Designing a minibinder against a pentapeptide repeat protein

An aspartate, set between a leucine and a phenylalanine, stands out as a charged spot in an oily stretch of loops on the target, a pentapeptide repeat-containing protein from Aurantimonadaceae. The binder was a helical miniprotein of 72 residues. All structures and binding outcomes described here were computed, and none was measured.

Target sequence: MNFNVRPLAEARPPHEFDFEGAVLRTLDFTGINFTSANLKRTDARKTIFARVNFRNADLTGADLRGADLTGARNLTIEQLQSAVIDETTRLPDYIDRSKLTLAAAG

Starting binder: SDLVVVMRTMIEQGYIEDARMVLKRYVREYGATEETREKLLEVREDVKGMDNVSEEDKQKALDFTQELLDAL

In the starting model, the binder's first helix lay across target Phe17, Phe19, Leu27 and Phe29. Its second helix reached Phe29, Ile32 and that aspartate, Asp28. Each variant was made from the running best, initially this design, and compared with it.

Changing binder valine 6 to phenylalanine was expected to reduce affinity greatly. The valine had nestled against target Phe19, Leu27 and Phe29, whereas the variant could not be placed reliably on the target. An aromatic ring was probably too bulky for that space.

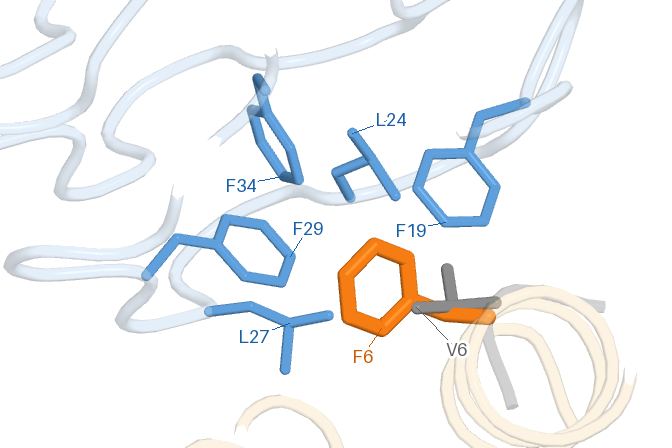
Valine 6 to phenylalanine near target Phe19, Leu27 and Phe29, with the old side chain gray, the new one orange and the target's residues blue. Throughout, dashed lines are the polar contacts of just the one model drawn; the text follows the consensus of the predictions, so the two can differ.

With arginine 25 changed to lysine, the binder was predicted to bind far more weakly. The arginine had formed a salt bridge with target Asp28 and hydrogen bonds to the backbone of Asp28 and Thr30. The lysine variant had no dependable pose, suggesting that positive charge alone could not replace arginine's broad, branched group of hydrogen-bond donors.

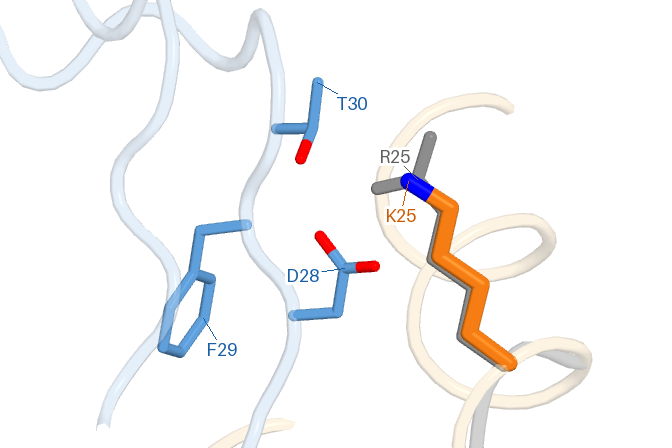
Arginine 25 to lysine near target Asp28, Phe29 and Thr30, with the variant laid onto the earlier design's pose.

Aspartate 18 to leucine, together with arginine 25 to lysine, was inferior by the score. The binder docked differently. Its position 18 left target Ile32 and only grazed Ala22, Val23, Leu24 and Leu27, while the lysine lay against target Asp18, with the bonds to Asp28 gone.

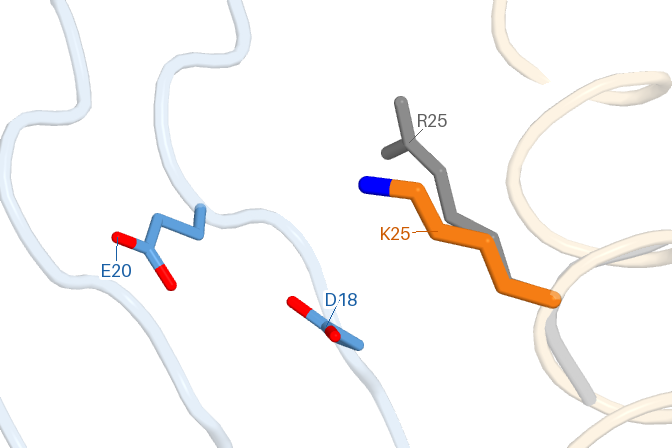
Arginine 25 to lysine near target Asp18 and Glu20, with the old binder laid onto the new pose.

A variant combining tyrosine 15 to isoleucine with tyrosine 30 to histidine was predicted to bind more weakly. It too adopted another pose. Binder position 15 moved from target Phe17 to Leu27, and position 30 exchanged a hydrogen bond with Thr26 for one with Glu16. Neither change could be blamed separately.

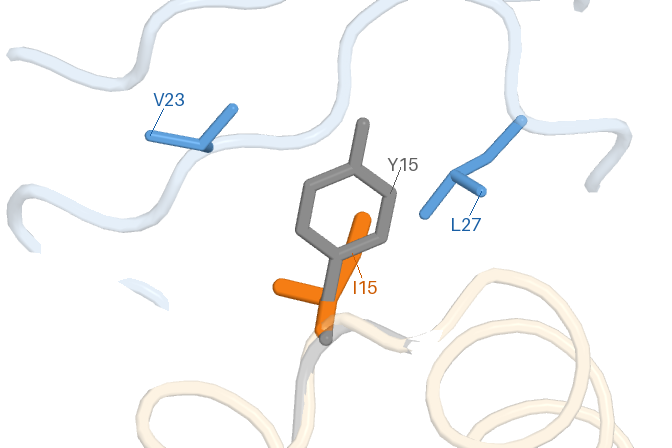
Tyrosine 15 to isoleucine near target Val23 and Leu27, with the old binder laid onto the new pose.

Leucine 3 to asparagine, paired with tyrosine 30 to aspartate, left predicted affinity about the same. The asparagine rested on target Leu27, which the leucine had only brushed, and the aspartate gave up the hydrogen bond to Thr26. Binder Met10 gained target Phe19 but lost Ile32, and some other contacts lapsed. The starting design remained the running best.

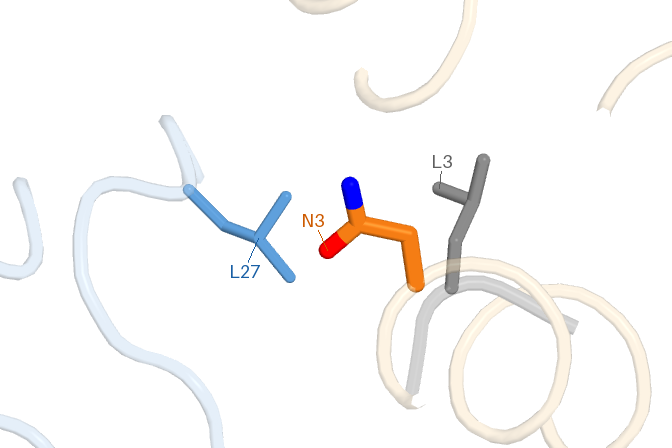
Leucine 3 to asparagine beside target Leu27.

Changing valine 5 to arginine was expected to enhance affinity. The valine had made no lasting contact, but the arginine lay against target Phe19 and hydrogen-bonded to the backbone of Glu20. Its length probably let it cover an oily surface and still reach a polar partner. Binder Tyr15 also gained a hydrogen bond to the backbone of target Pro13. This variant became the running best.

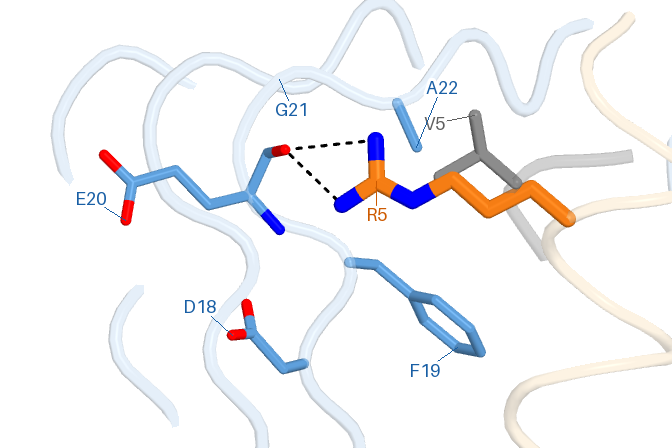
Valine 5 to arginine beside target Asp18, Phe19, Glu20 and Ala22.

Serine 1 to isoleucine was superior by the score. Both residues touched target Leu27, but a larger hydrocarbon side chain plausibly suited the leucine better than a small hydroxyl did. A salt bridge also appeared between binder Arg28 and target Asp28. The isoleucine was carried forward alongside Arg5.

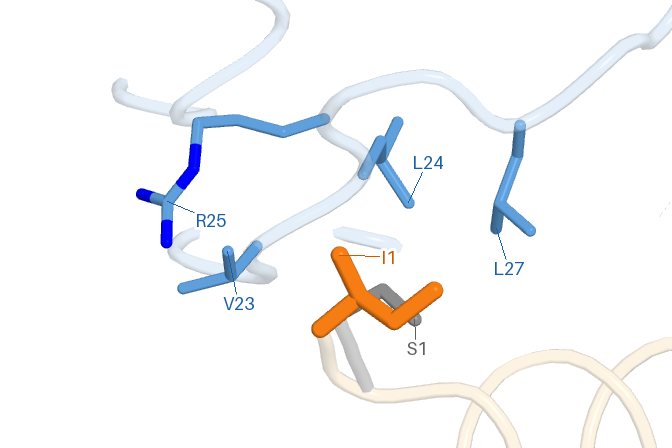
Serine 1 to isoleucine near target Val23, Leu24 and Leu27.

When arginine 25 was changed to glutamate, predicted binding became much weaker. The arginine's salt bridge and backbone hydrogen bonds gave way to a negative charge close to target Asp28, which presumably repelled it. Binder Arg28 lost its bridge to that aspartate as well.

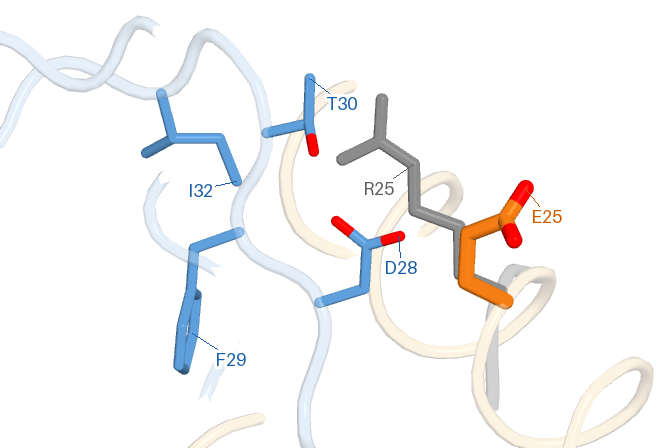
Arginine 25 to glutamate near target Asp28 and Thr30.

Valine 6 to alanine plus valine 22 to glutamate was far inferior by the score. Both valines had touched target Phe29, and Val6 also met Phe19 and Leu27. No trustworthy pose remained. Alanine may have left a gap, and glutamate may have brought charge into an oily patch, but their effects were not separated.

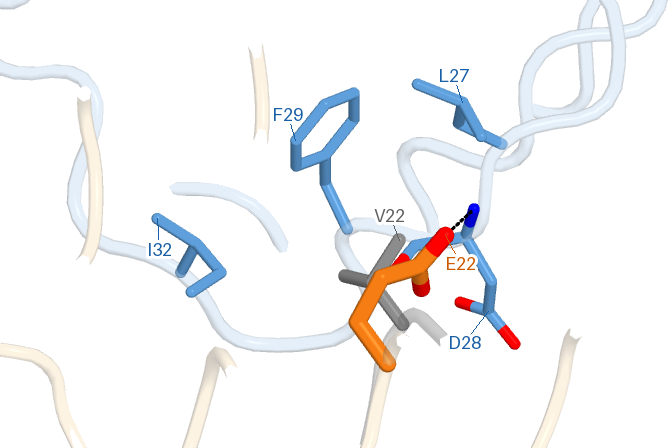
Valine 22 to glutamate near target Leu27, Asp28, Phe29 and Ile32.

Shortening isoleucine 1 to valine was expected to reduce affinity sharply. The valine still touched target Leu27, although the bridge from binder Arg28 to target Asp28 disappeared. These contacts did not readily explain so large a loss from removing one carbon.

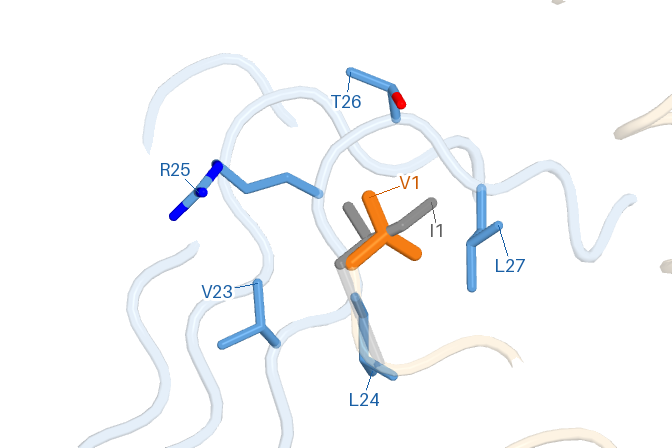
Isoleucine 1 to valine near target Val23, Arg25 and Leu27.

The variant with glutamine 13 to alanine and tyrosine 15 to glutamate was predicted to bind more tightly. Binder position 13 traded a hydrogen bond to the backbone of target Glu16 for packing on Phe17. The glutamate kept the tyrosine's contacts with target His15 and Phe17, including a hydrogen bond to the histidine, but dropped those with Arg12 and with the backbone. A carboxylate is a good partner for histidine, and alanine favors helices, so either might have helped. Both changes entered the running best.

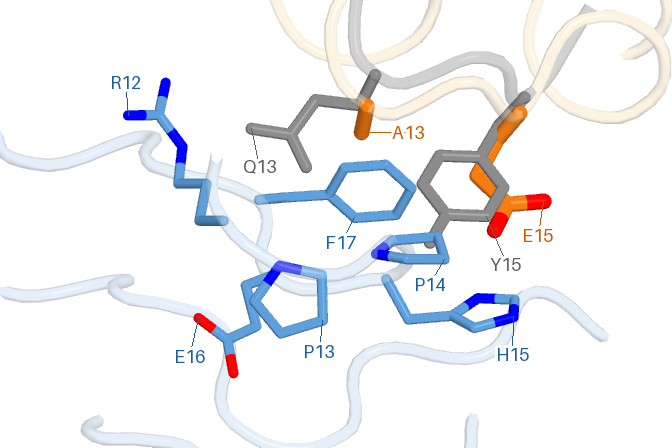
Glutamine 13 to alanine and tyrosine 15 to glutamate near target His15, Glu16 and Phe17.

Aspartate 18 to tyrosine with valine 22 to glutamine was predicted to bind much more weakly. The tyrosine still touched target Ile32 and added hydrogen bonds to the backbone of Thr30 and Gly31. The glutamine left Phe29 for Leu27 and Asp28. The pose shifted, and binder Arg25 lost its hydrogen bonds to the target backbone. The new bonds apparently did not make up for those displaced.

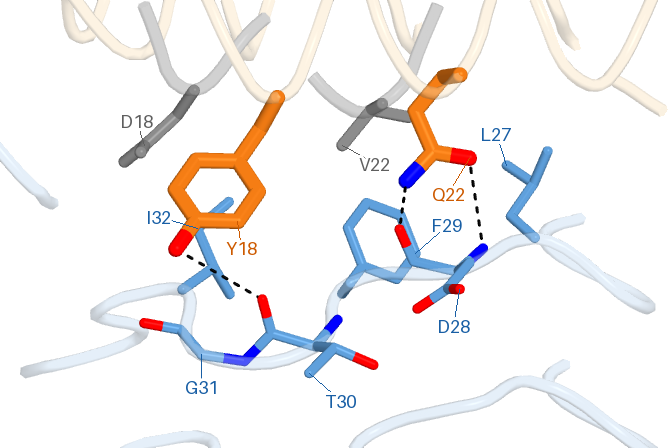
Aspartate 18 to tyrosine and valine 22 to glutamine near target Asp28, Phe29, Thr30 and Ile32.

Tyrosine 30 to methionine was about level by the score and was not kept. The hydrogen bond to target Thr26 vanished, and the methionine found no regular partner. As with the earlier aspartate here, that bond seemed dispensable, though small packing gains elsewhere may have offset its loss.

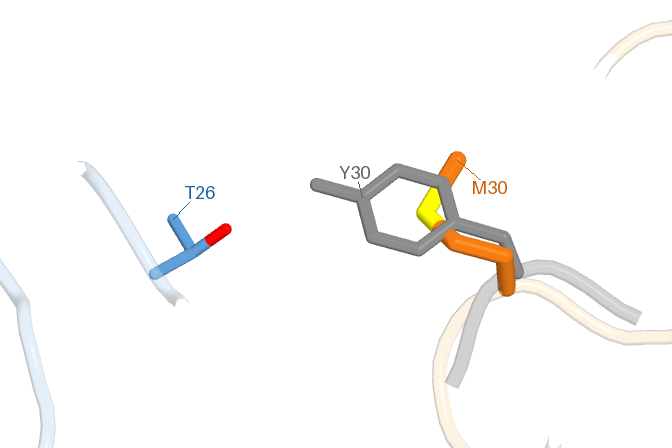
Tyrosine 30 to methionine near target Thr26.

Changing arginine 25 to tyrosine was expected to reduce affinity severely. The ring lay against target Asp28 but supplied neither the salt bridge nor the backbone hydrogen bonds, and binder Val6 lost touch with target Leu27. Packing alone seemed a poor substitute at this polar spot.

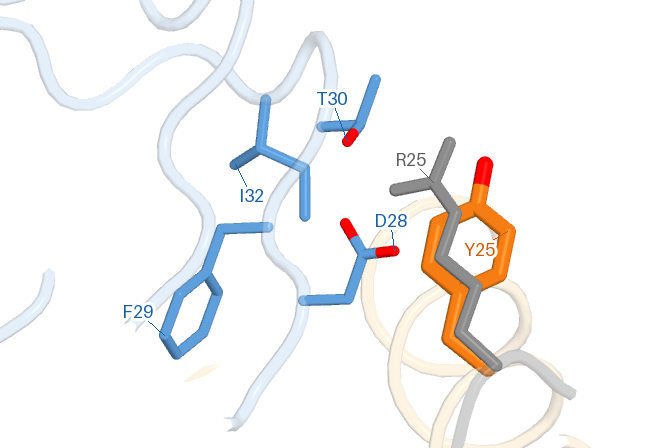
Arginine 25 to tyrosine near target Asp28, Phe29 and Thr30.

Alanine 13 to tryptophan, made with asparagine 52 to methionine, left expected affinity essentially unchanged. The tryptophan kept alanine's contact with target Phe17 and spread over Arg12, Pro14, His15 and Glu16. The methionine just skimmed target Arg6, where the asparagine had held no steady contact. Covering more surface brought no net gain, and the running best stood.

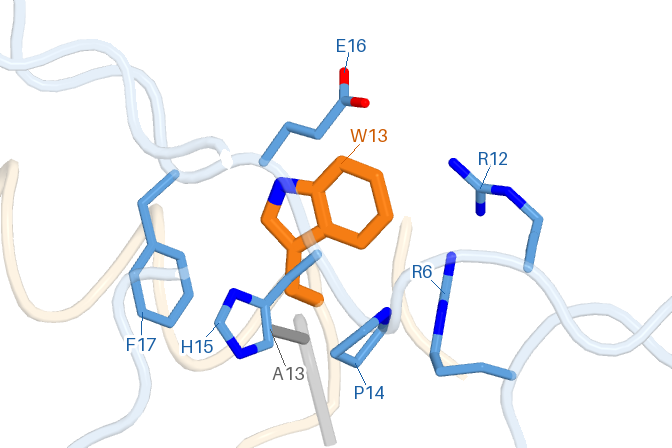
Alanine 13 to tryptophan near target Arg12, Pro14, His15, Glu16 and Phe17.

With arginine 25 changed to asparagine, the variant was inferior by the score. The amide still touched target Asp28 and hydrogen-bonded to its backbone, but the salt bridge and the bond to Thr30 were lost. The surviving bond may explain why this cost less than the other lone changes at this position.

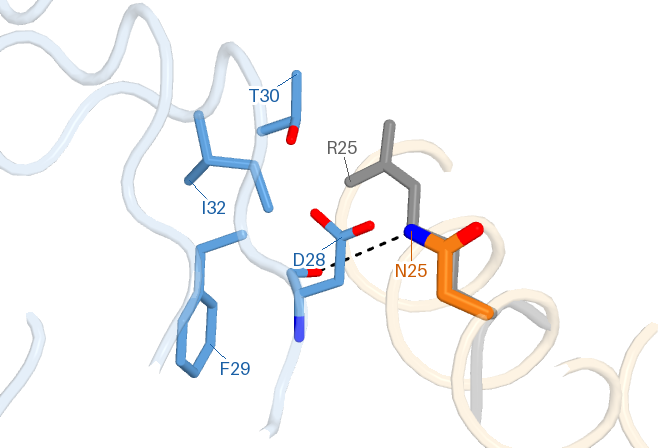
Arginine 25 to asparagine near target Asp28 and Thr30.

The best design overall carried serine 1 to isoleucine, valine 5 to arginine, glutamine 13 to alanine and tyrosine 15 to glutamate. It was predicted to bind far more tightly than the start, and its interface was modelled with confidence.

Final binder: IDLVRVMRTMIEAGEIEDARMVLKRYVREYGATEETREKLLEVREDVKGMDNVSEEDKQKALDFTQELLDAL

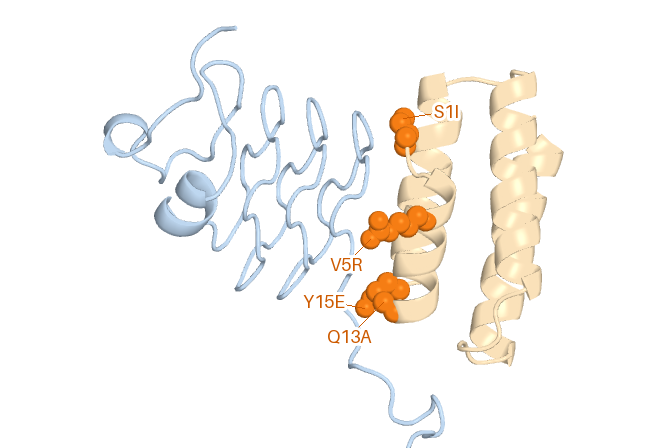
The whole final complex, with the target pale blue, the binder pale orange and the side chains that differ from the start as orange spheres.

For this target, the predictions favored a compact, largely nonpolar face, with binder Val6, Thr9, Met10 and Val22 covering target Phe17, Phe19, Leu27 and Phe29. Beside it they favored arginine at binder position 25, which engaged both the charge of target Asp28 and the nearby backbone, as none of its replacements did. At the edges they preferred Ile1 against target Leu27, Arg5 reaching over Phe19 to the backbone, and Ala13 with Glu15, as a pair, by Phe17 and His15. Binder positions 13 and 30 appeared tolerant. The predictions argued against a bulky ring at position 6, valine at position 1 and any of the tested substitutes for Arg25, and, on the evidence of paired changes only, against polar residues at position 22.